The binder covers a surface of the host cell attachment protein from Alphaproteobacteria where helices bearing several charged side chains lie beside a strand. It is a 71-residue minibinder that meets this surface with its second and third helices.

Target sequence: MQIPKGATVAVLDGQKLSLFHNTGDEANPSLTAAPTPAIDTDNKSGGVGHPSSSANPADSQQDEDGFTAGIADVLNKRAIEGKLKDLIVVAAPRALGELRKHYHQKLKDVLVGELSKDLTGHTSDDIQKAIAAA

Starting binder sequence: PREFFEGVYRILERKVEAGGYTRSELLSEFFDGYYPLVTALEENGEYELAEEAQRIFFALRRRLVRKIEAN

Here is the predicted structure of the unmutated complex.
Amino acid sequence: MQIPKGATVAVLDGQKLSLFHNTGDEANPSLTAAPTPAIDTDNKSGGVGHPSSSANPADSQQDEDGFTAGIADVLNKRAIEGKLKDLIVVAAPRALGELRKHYHQKLKDVLVGELSKDLTGHTSDDIQKAIAAA
Amino acid sequence: PREFFEGVYRILERKVEAGGYTRSELLSEFFDGYYPLVTALEENGEYELAEEAQRIFFALRRRLVRKIEAN
């Protein structure tokens, strides 16, 4: 799969988000790390909360789904504001399935690719190669 | 997954030709046909089929965008 010039690549799991921009072109892509926005993963604001930052498996899964929803909120806002040109999302199947539930129509308008792999913590070169091989 | 997405693509292609639909409406409708299938495949451990469905969908999505831009 080719990465369009100026495309945003979002690499995430239920705990981390990394953003990249293709500062090259489609023939010679160059993924450059972009600032990672703050995602509200600390649920102190309401509900039957999880006051501890330590999580058992059930609590960790709920926190991961909340983090994924927060990522969707950020990406949706950027798409609505016209700040996303093209988007490729890279995430493990469960995180990607959760993320898709929250996509706004404006985000779907710019979503040009998905890759169901957990590549968080990988280099930009690894991510670029994985997308190209897809 | 190929026959399903090709069928949906053909419906959307006809909508492009008829007119009266925006790019966002057409692409959202295509994604809404894709999302439940790929999610179900992944939930049932059919990762190879899900990966194939992703490749087919995004390839046809690119074709649909070219069709929209040509009209």

Helix 2 mainly faces the target's P93, R100 and the stretch from Q105 to D109, while helix 3 follows target residues L111 to S116. Each design mutates the parent sequence, meaning the best one so far. All structures and effects described here are predictions, and none rests on a binding measurement.

## Design 1: S28->N

Binder S28, in helix 2, rests against the target's Q105. With asparagine here, computed binding goes up, and the mutation enters the parent sequence. N28 keeps that contact, reaches target K108 and hydrogen bonds to D109. Its longer reach may help, although binder R23 and L27 lose their contacts with D109.

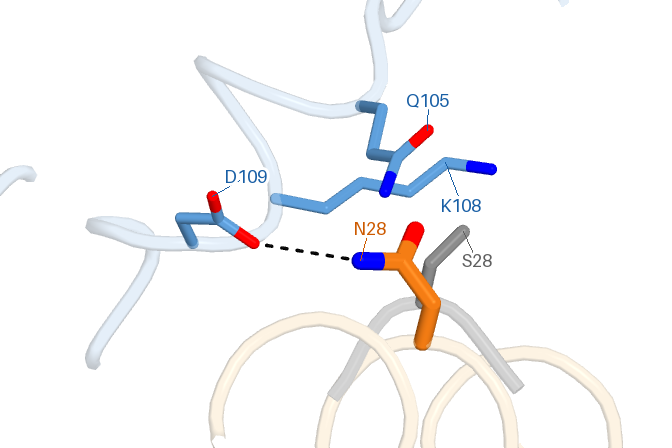
S28->N beside target Q105, K108 and D109, with the old side chain gray, the new one orange and target residues blue. The close-ups each come from a single predicted structure, whose polar contacts are dashed; the text counts only contacts that most of the models share.

## Design 2: T39->D

Further along helix 2, T39 only grazes the target's R100. The aspartate variant is inferior by the score and is dropped. D39 brushes target G97 and forms no salt bridge with R100, so it probably brings a charge to the interface without a partner.

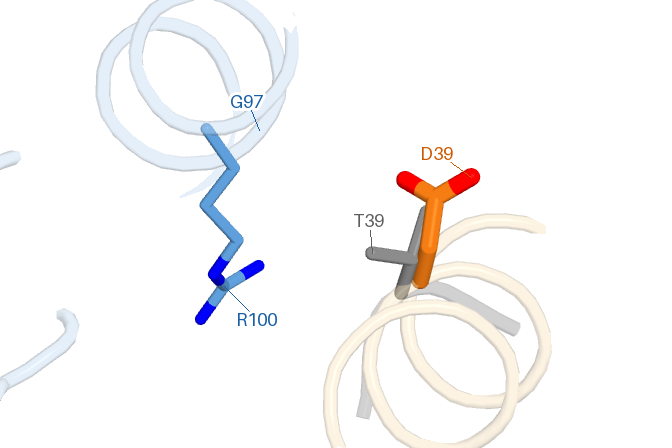
T39->D with target G97 and R100.

## Design 3: R62->G

R62, in helix 3, makes only faint contact with target M1 and V112. Glycine leaves computed binding about level, and the parent sequence stays. G62 has no consistent target contact, which suggests that the arginine contributes little directly.

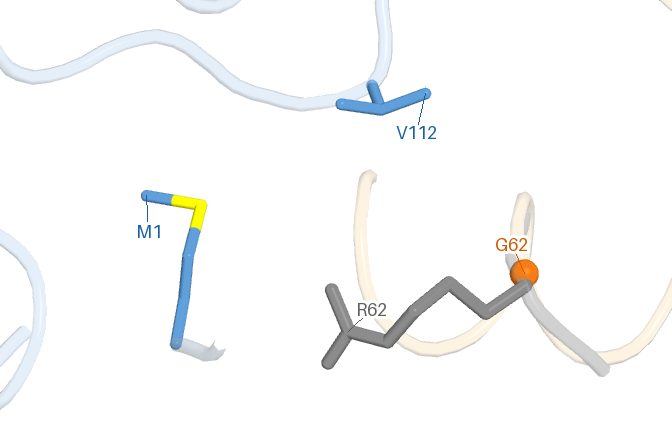
R62->G with target M1 and V112.

## Design 4: N28->W

Tryptophan replaces the asparagine that touches target Q105 and K108 and hydrogen bonds to D109. By the model, this design is less likely to bind, so N28 remains. W28 hydrogen bonds to D109 and the Q105 backbone, but the K108 contact goes, and binder F31 loses target L111. The bulky ring may disturb neighboring packing.

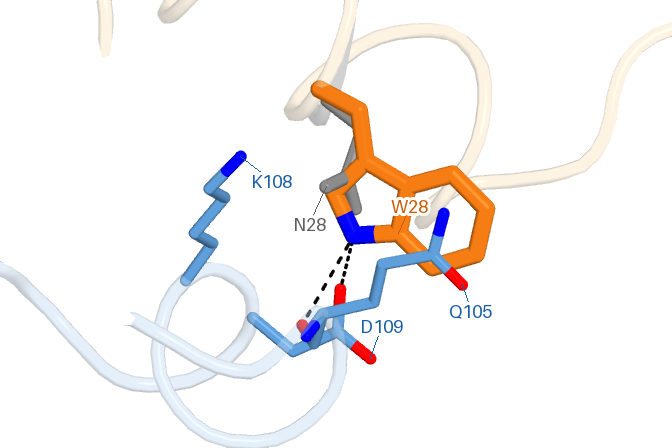
N28->W with target Q105, K108 and D109.

## Design 5: V38->Y

V38, in helix 2, lies against the target's R100. Tyrosine is expected to hurt greatly and is not kept. It still meets R100 and adds a hydrogen bond to target S116, but binder N28 loses target K108 and D109, and binder F31 loses target Y103. A large ring here plausibly shifts the whole helix.

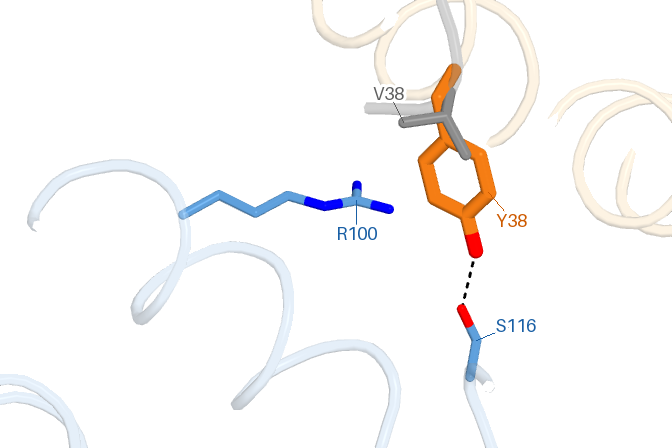
V38->Y with target R100 and S116.

## Design 6: V38->D

This mutation puts a negative charge where valine touches target R100. Computed binding falls sharply, and valine stays. D38 does form a salt bridge with R100, yet binder N28 and F31 lose the same contacts as with tyrosine. The ion pair may not repay the cost of taking a carboxylate out of water, and aspartate is also a poor helix former.

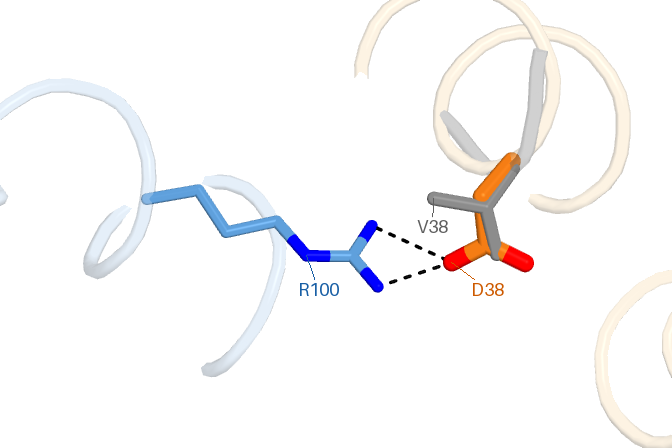
V38->D with target R100.

## Design 7: Q54->I

Q54, in helix 3, hydrogen bonds to S116 on the target strand. The isoleucine design is superior by the score and becomes the parent sequence. I54 trades that bond for packing against target E114, while binder Y34 gains a hydrogen bond to target R100. Nonpolar contact with the strand seems to be worth more here than a polar bond that water could also supply.

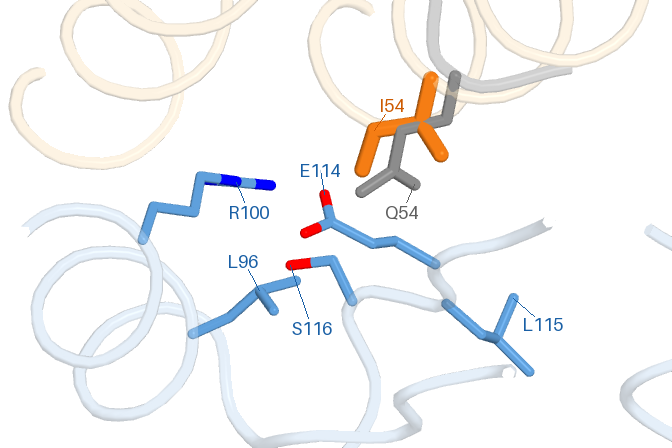
Q54->I with target L96, R100, E114, L115 and S116.

## Design 8: F58->N

The ring of F58, one turn further along helix 3, spreads across target L111, V112, G113 and E114. Asparagine makes the design less likely to bind, by the model, and is set aside. N58 touches target M1 and G113 and hydrogen bonds to the E114 backbone, which apparently cannot replace the ring's broad hydrophobic cover.

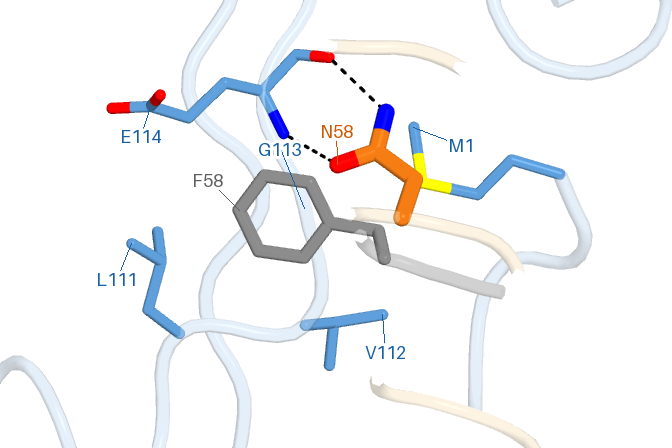
F58->N with target M1 and L111 to E114.

## Design 9: V38->E

Glutamate, a longer acid than aspartate, takes the place of the valine against target R100. The result is far inferior by the score, leaving the parent sequence unchanged. E38 forms a salt bridge with R100, but binder E42 loses its own, and binder Y47 parts from target P93. The new acid may compete for the arginine while occupying a spot better suited to a nonpolar group.

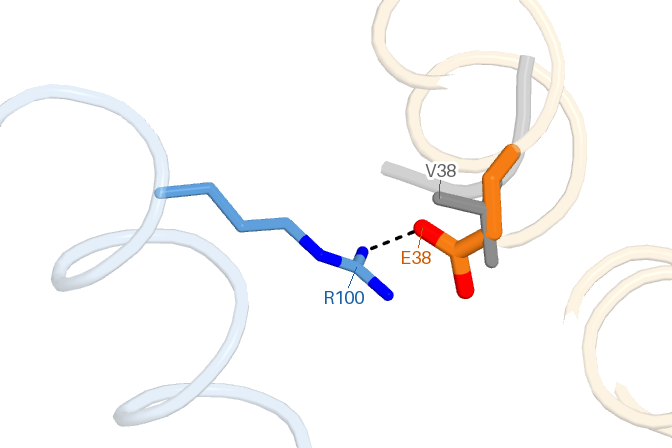
V38->E with target R100.

## Design 10: E42->H

E42, late in helix 2, sits against target P93 and forms a salt bridge with R100. With histidine, computed binding drops steeply, so E42 is retained. H42 only skims P93, and both the salt bridge and binder Y34's hydrogen bond to R100 disappear. The lost charge pair is the likeliest cause.

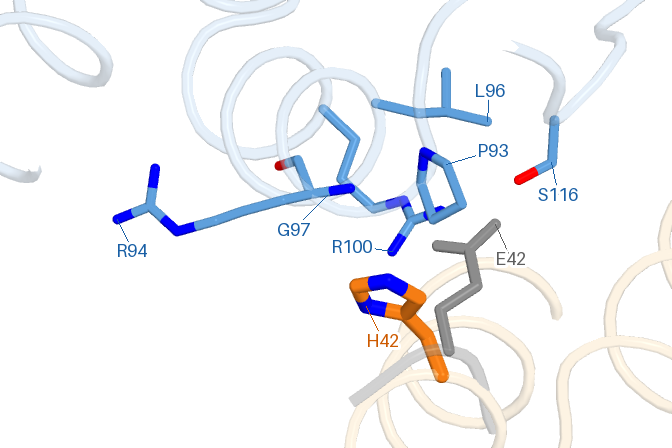
E42->H among target residues including P93, R100 and S116.

## Design 11: R62->W

A large aromatic group replaces the arginine that lightly brushes target M1 and V112. This is expected to hurt, and it is not carried forward. W62 finds no stable hold on the target, and distant binder S24 loses its hydrogen bond to target Q105. Since glycine is tolerated here, the local contacts do not explain the decline.

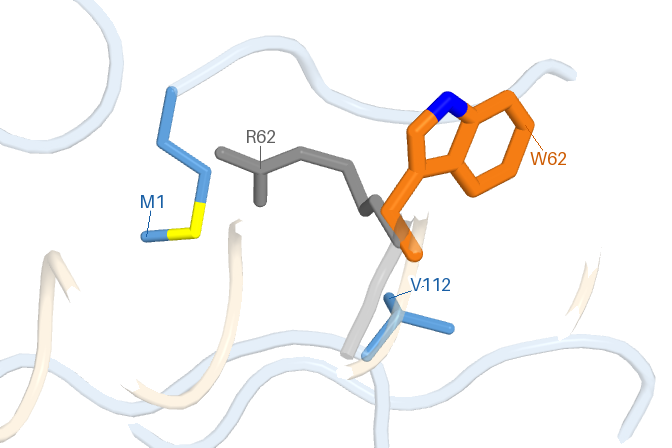
R62->W with target M1 and V112.

## Design 12: N28->S

In the current parent sequence N28 lies against target Q105 and K108, and this mutation restores the starting serine. The model finds the design about as likely to bind, and N28 stays. S28 makes only glancing contact with both residues. The advantage of asparagine in design 1 may therefore depend on the rest of the binder, which now includes I54.

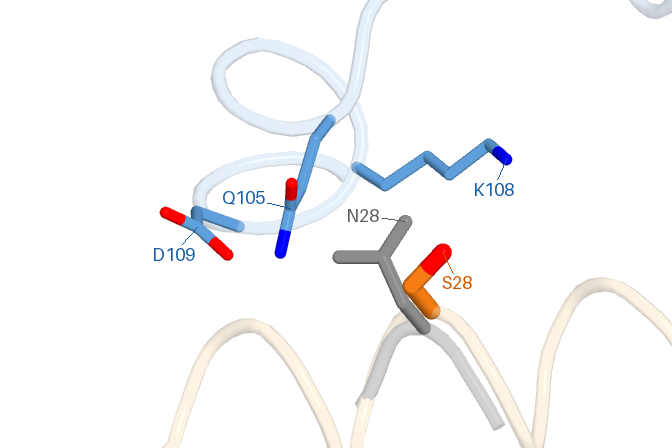
N28->S with target Q105, K108 and D109.

## Design 13: V38->N

The valine beside target R100 now gives way to a polar but uncharged residue. Computed binding goes down, and valine is kept. N38 hardly reaches R100. Taken with the tyrosine, aspartate and glutamate designs, this suggests a preference for a compact nonpolar side chain, with bulk or negative charge costing more than polarity alone.

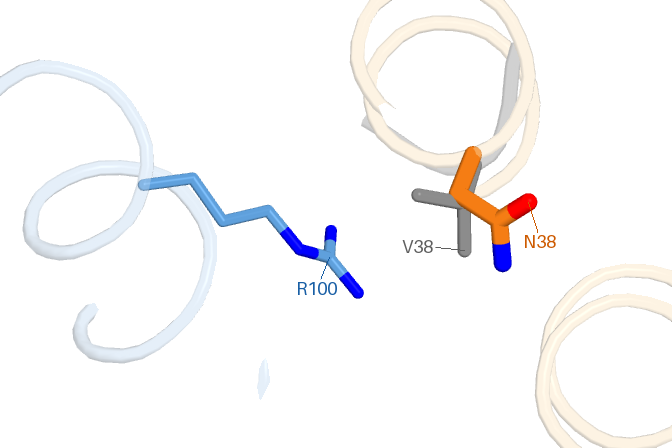
V38->N with target R100.

## Design 14: Y35->E

Y35, in helix 2, leans on the target's R100. Glutamate is expected to help, and it joins the parent sequence. E35 keeps the same contact without a new salt bridge, so the contacts leave the gain unexplained. General attraction to the positive patch around target R100 and K101 is one possibility.

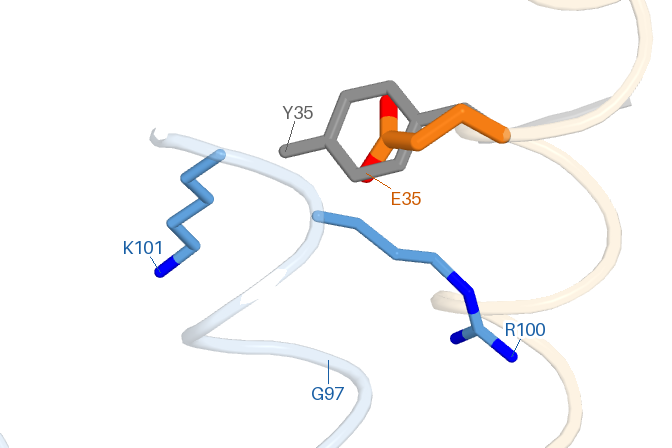
Y35->E with target G97, R100 and K101.

## Design 15: N28->T

With E35 in place, binder N28 touches target Q105 and K108 and hydrogen bonds to D109 and the Q105 backbone. Threonine is about equal by the score and is not adopted. T28 retains only the K108 contact, which implies that the asparagine's hydrogen bonds add little in this setting.

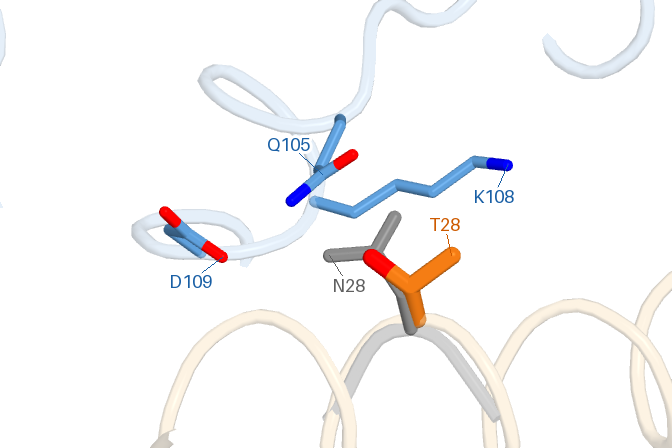
N28->T with target Q105, K108 and D109.

## Design 16: R61->I

R61, in helix 3, hydrogen bonds to the target backbone at K108, D109 and L111. Isoleucine lowers computed binding, so arginine stays. I61 just grazes target L111 and V112, and binder F31 loses target R100 and Y103. Gains elsewhere, including a salt bridge from binder E35 to target K108, apparently do not offset the loss of backbone bonds that a nonpolar side chain cannot make.

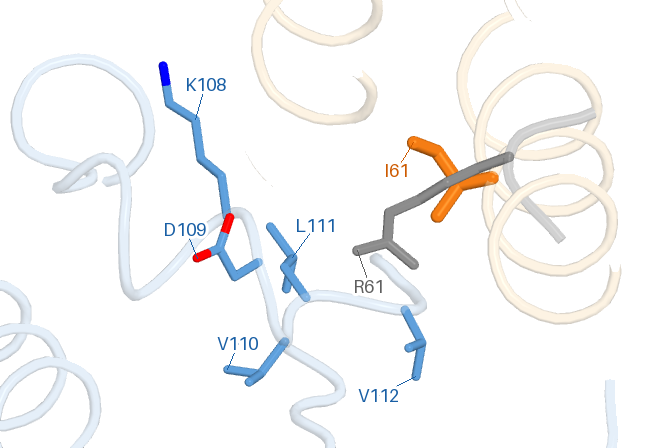
R61->I with target K108 to V112.

## The best design and what the target favors

The best design overall is design 14, which carries S28->N/Y35->E/Q54->I. By the model it is far more likely to bind than the starting sequence, and its interface is predicted with confidence.

Final binder sequence: PREFFEGVYRILERKVEAGGYTRSELLNEFFDGYEPLVTALEENGEYELAEEAIRIFFALRRRLVRKIEAN

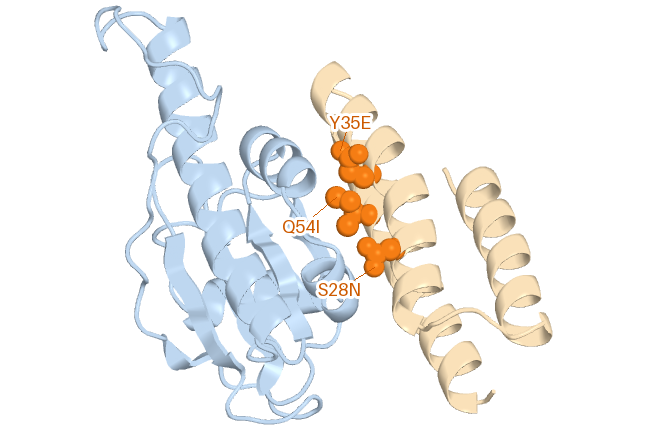
The whole final complex, with the target pale blue, the binder pale orange and side chains that differ from the start as orange spheres.

Around target R100, the predictions favor an acid at binder position 42 for the salt bridge, a small nonpolar residue such as valine at 38, and glutamate over tyrosine at 35. Along the target strand and the loop before it, they favor isoleucine at binder position 54, a broad hydrophobic ring at 58, and arginine at 61 to bond with the backbone. Binder F31, never mutated here, lies against target R100, Y103, K108 and L111, and it loses contacts in several of the inferior designs.

Binder position 28 accepts a small polar residue, with serine and threonine about matching asparagine in the later parent sequences, and position 62 tolerates glycine. The predictions argue against large rings at 28, 38 and 62, histidine at 42, and acids at 38 or 39, however close those two positions lie to the target's arginine.